# Mutations in a minibinder directed at a Microbacterium transcriptional regulator

The target was a helix-turn-helix transcriptional regulator from Microbacterium, possibly a single domain of it. The site comprised helices and loops from the N-terminal segment and C-terminal half of the chain.

Target sequence: MTDGTAQIADKTRGVAAEKRLSQETIAATLGISRQAVNARFTGKVPFTAPEILTLAEATDLPVSRFFPERAS

Starting binder, 86 residues: SRREEIIEFYRETFPELDEELTEEEIDALLSVKTKEDFFALFALILYQAAIREAEKKGEDIEEFVMRLYDRFVERFEEVTGYRILQ

In silico complex, binder last:
Amino acid sequence: MTDGTAQIADKTRGVAAEKRLSQETIAATLGISRQAVNARFTGKVPFTAPEILTLAEATDLPVSRFFPERAS
Amino acid sequence: SRREEIIEFYRETFPELDEELTEEEIDALLSVKTKEDFFALFALILYQAAIREAEKKGEDIEEFVMRLYDRFVERFEEVTGYRILQ
């Protein structure tokens, strides 16, 4: 039921915590403001596909880590 | 070209979506290194575009998104030859 924006935000916050990335570091990585990162982390604004790809590359994780889980 | 194939696939498969793929989105799709990431990224693009369109039309968001996603999976496998394990 919950849309994927909130779930992606949860996944991305989890990755940030695991990789010990500050919002400032994420903002620099994505080329957006720290406020914009916060809006995405709270689910108010969805991460875009290019943003997710950039984070996946920066953290050396597959893109799927940022999406709701599916059994493979 | 693969770029043109992606654009035509999106346009033909999702006529309900007024928005087209942006150059930034296409570039991202062309830059991914695995087919799993390619599928996941494309699904994200579709997911977000479908939500915006459903809100614009006043449709049930979950139903609209699910309908387009199911079509995406079937058409994507048919056109590209990728196997989707979802």

All structures and binding outcomes were computed, and none was measured. Each step mutated the working design, meaning the best binder so far, and was compared with it. The starting binder had no reliably predicted pose.

## Step 1

Changing Asp37 to Leu and Ala40 to Ile, both in binder helix 3, seemed to hurt predicted binding. Neither version docked convincingly, so contacts offered no explanation. The starting binder was retained.

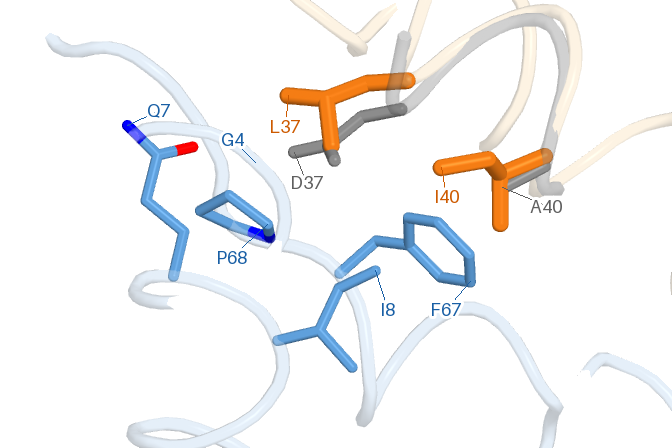
Asp37 to Leu and Ala40 to Ile near target Ile8 and Phe67, with the old binder overlaid on the new pose (old side chains gray, new orange, target blue). Here and below, any dashes link polar atoms that lie close in one sampled model; the text follows the consensus of the predictions, so the two can differ.

## Step 2

With Ala40 to Phe, predicted affinity rose sharply. A defined pose emerged, with the ring against target Val63, Ser64 and Phe67. This largely nonpolar patch apparently needed more side chain than alanine offered. The variant became the working design.

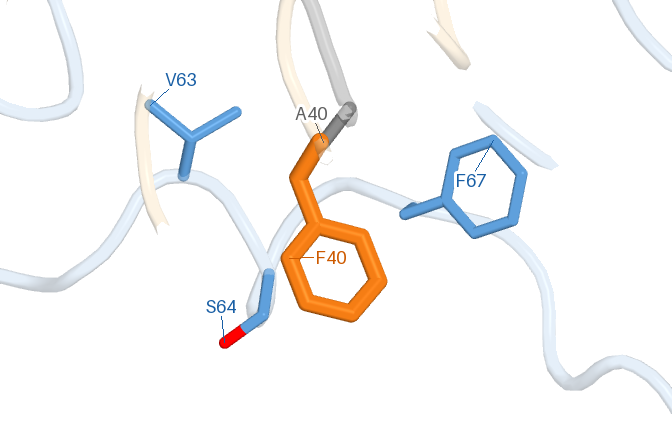
Ala40 to Phe with target Val63, Ser64 and Phe67.

## Step 3

The binder with Phe40 to Gly was a far weaker predicted hit. Removing the ring that covered target Val63, Ser64 and Phe67 left no reliable pose. Glycine offers no side chain and may also have loosened the helix. Phe40 stayed.

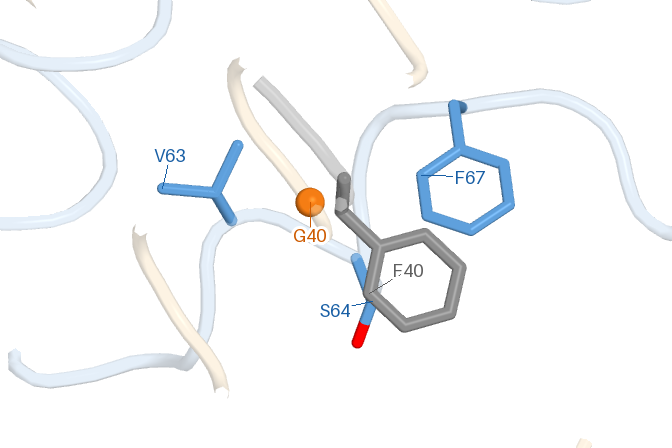
Phe40 to Gly with target Val63, Ser64 and Phe67.

## Step 4

Judged against the working design, Phe40 to Leu conferred improved predicted binding. Leucine touched the same three target residues, but the pose shifted. Binder Glu25 reached target Pro50, and binder Tyr47 hydrogen-bonded to the backbone of target Gly4. Binder Asp37 lost its hydrogen bond to the target Val63 backbone, while binder Ala43 and Leu44 left target Phe67 and Ile52, respectively. The smaller side chain may have let the helices settle more favorably. Leu40 was carried forward.

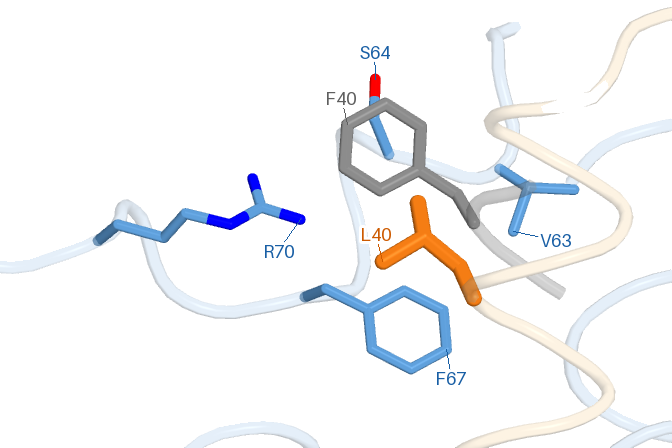
Phe40 to Leu with target Val63, Ser64 and Phe67.

## Step 5

On mutating Leu41 to Trp, modelled binding suffered severely. From helix 3, leucine had rested against target Ala49, Leu53 and Val63, whereas the variant had no dependable pose. The indole was probably too large for that space. Leu41 stayed.

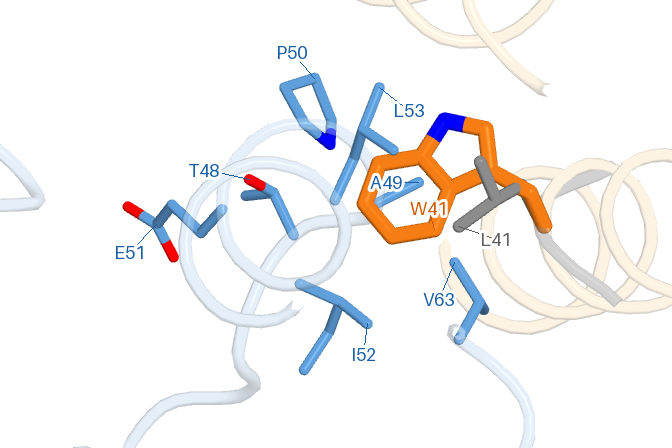
Leu41 to Trp, overlaid on the earlier pose, near target Ala49, Leu53 and Val63.

## Step 6

Glu24 to Arg, paired with Ile51 to Tyr, left predicted binding about the same. Position 24, in helix 2, lay against target Pro50 with either charge. Tyr51, in helix 3, reached target Thr2, but binder Tyr47 lost its packing and hydrogen bond with target Gly4, perhaps offsetting that gain. Neither mutation was kept.

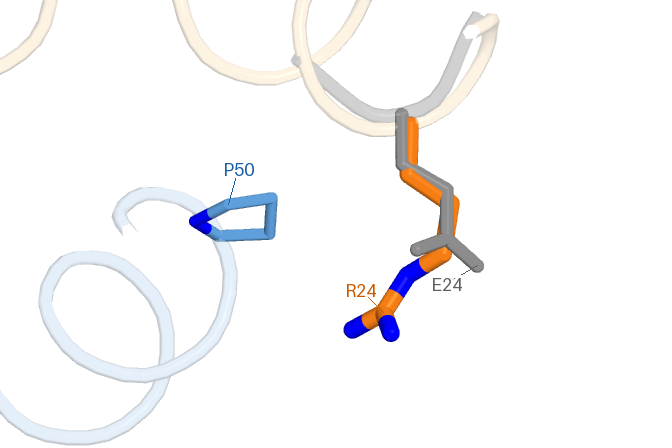
Glu24 to Arg with target Pro50.

## Step 7

Changing Ile61 to Val and Leu85 to Asn seemed to do little to predicted binding. Position 61, in helix 4, had no lasting target contact in either form. In the terminal loop, the backbone hydrogen bond from Leu85 to target Arg70 gave way to a glancing contact, suggesting that this bond was dispensable. The working design stood.

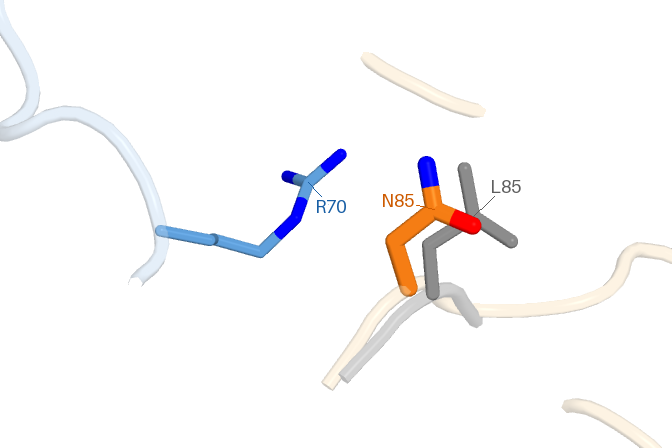
Leu85 to Asn with target Arg70.

## Step 8

With Leu44 to Lys and Ile51 to Met, predicted affinity fell steeply. Leu44, in helix 3, had contacted target Ile8, Ala49 and Phe67, while Ile51 had no consistent partner. The variant lacked a reliable pose. Burying a charge among nonpolar residues was the likelier cause, although it was not tested alone. Both mutations were dropped.

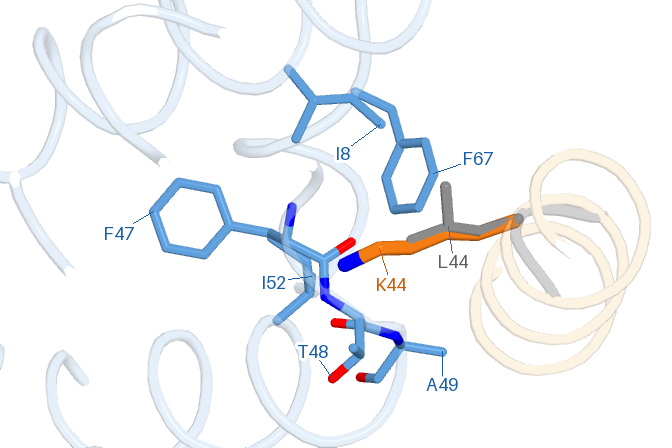
Leu44 to Lys, overlaid on the earlier pose, near target Ile8, Ala49 and Phe67.

## Step 9

The binder with Glu36 to Gln and Leu40 to Met was a weaker predicted hit. Position 36, in helix 3, only grazed target Ser64 before and after. Met40 kept target Ser64 and Phe67 but lost Val63, so its unbranched chain may have filled the patch less well. The pair was discarded.

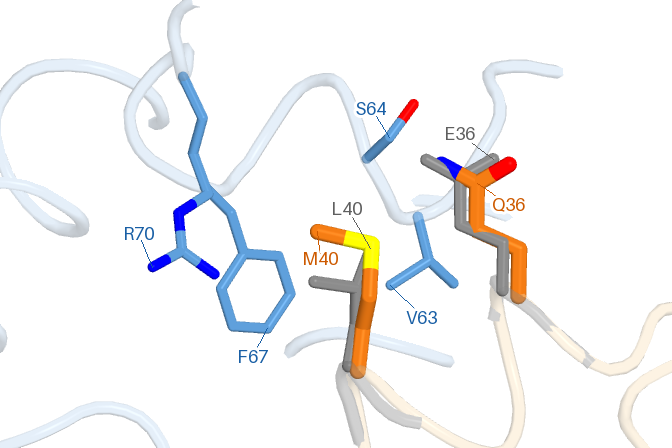
Leu40 to Met and Glu36 to Gln with target Val63, Ser64 and Phe67.

## Step 10

Relative to the working design, Ala28 to His conferred greatly diminished predicted binding. Alanine in helix 2 had sat against target Pro50, and with histidine no convincing pose remained. The helix probably approached too closely there to admit a ring. Ala28 stayed.

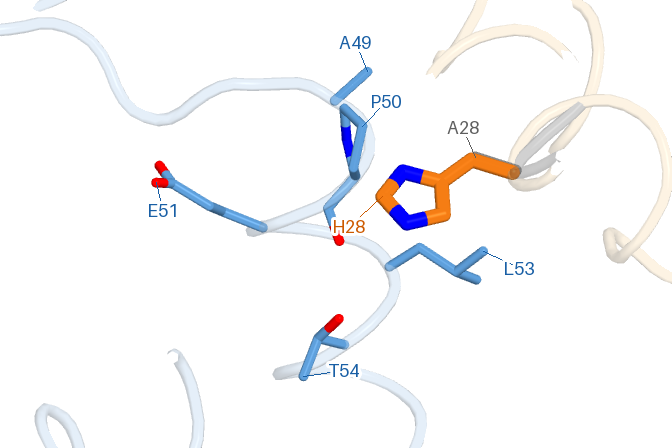
Ala28 to His, overlaid on the earlier pose, near target Pro50 and Leu53.

## Step 11

With Glu24 to Ile and Leu40 to Pro, modelled binding suffered badly. Position 24 still touched target Pro50, but Pro40 retained only target Phe67. Binder Glu25 left target Pro50 and binder Leu41 left target Leu53, although binder Asp37 gained a hydrogen bond to the target Ser64 backbone. Proline, which lacks a backbone amide hydrogen, plausibly disturbed helix 3. Neither mutation was kept.

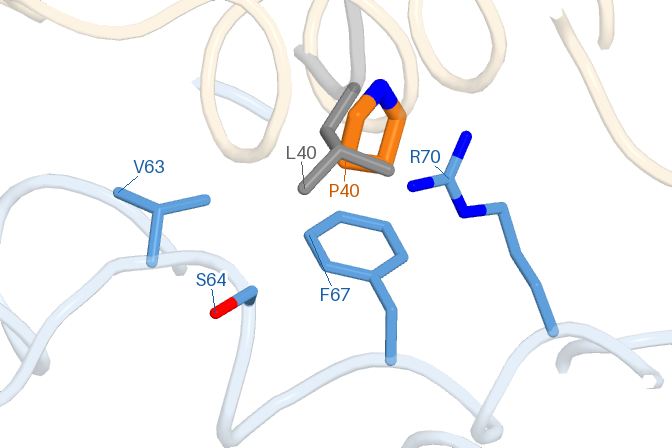
Leu40 to Pro with target Val63, Ser64 and Phe67.

## Step 12

Glu24 to Met, together with Leu40 to Tyr, hurt predicted binding. Met24 maintained contact with target Pro50. Tyr40 kept target Ser64 and Phe67 and hydrogen-bonded to Arg70, but lost Val63. Binder Asp37 gained a hydrogen bond to the target Val63 backbone, while binder Leu44 left target Ile8. The new polar contacts apparently did not repay the lost packing. The working design stood.

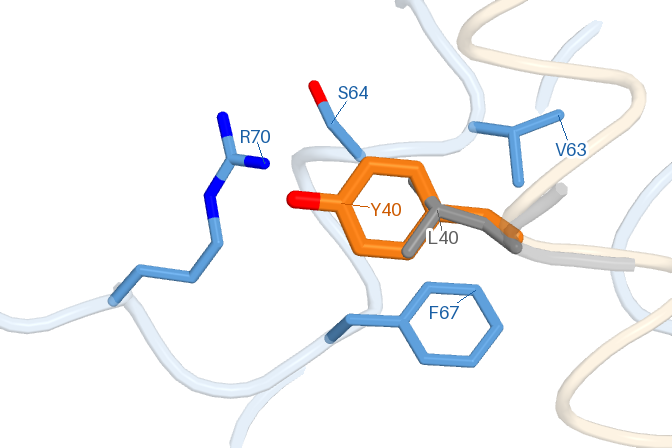
Leu40 to Tyr with target Val63, Phe67 and Arg70.

## Step 13

The Ile45 to Phe change seemed to hurt predicted binding greatly. Isoleucine in helix 3 had packed against target Ala49, and the variant could not be placed reliably. As at positions 28 and 41, a ring probably exceeded the available room. Ile45 stayed.

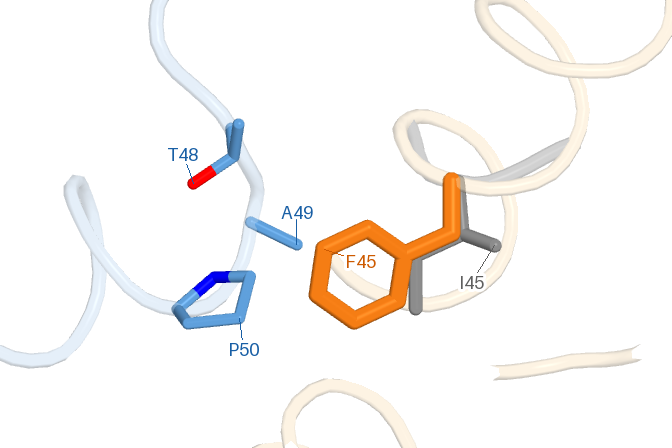
Ile45 to Phe, overlaid on the earlier pose, near target Thr48, Ala49 and Pro50.

## Step 14

With Ser31 to Lys and Gln48 to Asn, predicted affinity rose. Ser31, in helix 2, had only brushed target Leu53 and Glu57, whereas lysine lay against Leu53 and formed a salt bridge with Glu57. Asn48, in helix 3, preserved glutamine's packing on target Pro46 and its hydrogen bond to the target Phe47 backbone. Binder Leu44 lost target Ile8. Lysine's long, charged chain offered a plausible explanation, but neither mutation was isolated. Both were carried forward.

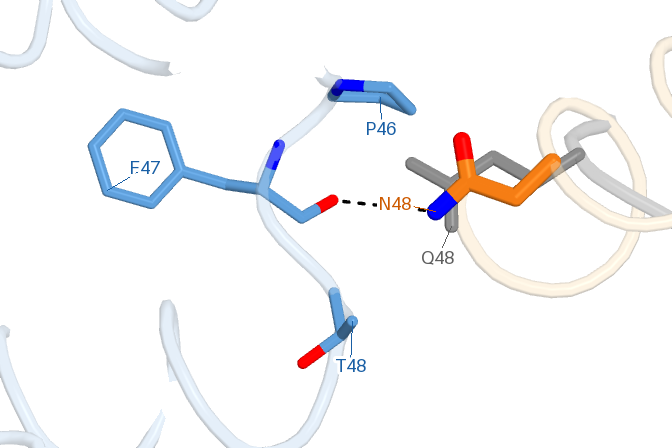
Gln48 to Asn with target Pro46, Phe47 and Thr48.

## Step 15

The binder with Asp37 to Phe and Leu44 to Ile was a much weaker predicted hit. Asp37 had touched target Val63, and Leu44 had contacted target Ala49, Ile52 and Phe67. No dependable pose survived. Either the added ring or isoleucine's branching near the backbone could have spoiled the fit. Both were dropped.

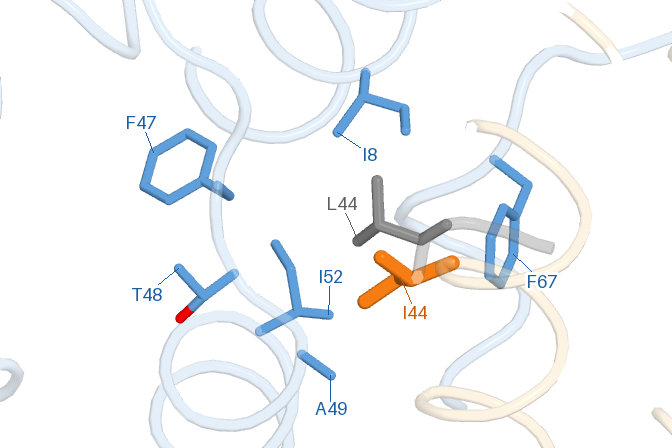
Leu44 to Ile with target Ala49, Ile52 and Phe67.

## Step 16

Judged against the working design, Asp27 to Asn with Tyr47 to Met conferred improved predicted binding. Position 27, in helix 2, remained without a steady partner. Tyr47, in helix 3, had by now only skimmed target Thr2 and Gly4, whereas methionine packed against Gly4. Binder Glu62 also approached target Asp3, a potentially repulsive pairing. The flexible methionine may have fitted better, though its contribution was not separated. Both mutations were kept.

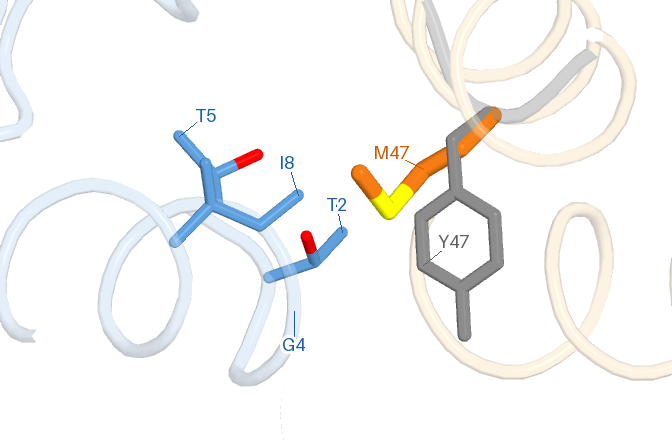
Tyr47 to Met with target Thr2, Gly4 and Thr5.

## Step 17

On mutating Glu25 to Tyr and Leu40 to Tyr, modelled binding suffered heavily. Position 25, in helix 2, still lay against target Pro50. Tyr40 retained target Ser64 and Phe67 but again lost Val63, which may account for part of the decline. The pair was discarded.

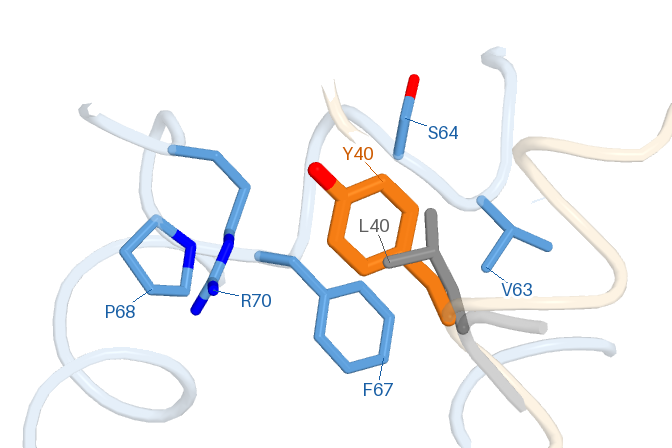
Leu40 to Tyr with target Val63, Ser64 and Phe67.

## Final design and target preferences

The best design came from step 16 and carried Asp27 to Asn, Ser31 to Lys, Ala40 to Leu, Tyr47 to Met and Gln48 to Asn. It had a confidently modelled interface and far better predicted binding than the starting binder.

Final sequence: SRREEIIEFYRETFPELDEELTEEEINALLKVKTKEDFFLLFALILMNAAIREAEKKGEDIEEFVMRLYDRFVERFEEVTGYRILQ

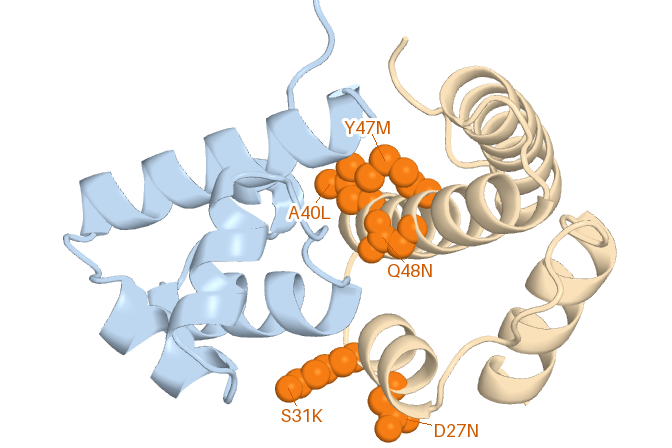
The final complex, with the target pale blue, the binder pale orange and side chains that differ from the start as orange spheres.

The predictions favored a nonpolar core on binder helix 3. Leucine did best at position 40, covering target Val63, Ser64 and Phe67, with phenylalanine also serviceable. Binder Leu41, Leu44 and Ile45 extended this core across target Ala49, Ile52 and Leu53. On helix 2, they favored small Ala28 against target Pro50.

At the edges, the favored designs had binder Lys31 beside target Glu57, binder Met47 against target Gly4, and an amide at binder position 48 bonded to the target Phe47 backbone, although none of these was tested alone.

The predictions argued against rings at binder positions 28, 41 and 45, and against alanine or glycine at 40. On the less certain evidence of paired mutations, they also disfavored a charge at 44 and proline, methionine or tyrosine at 40, all three of which gave up contact with target Val63.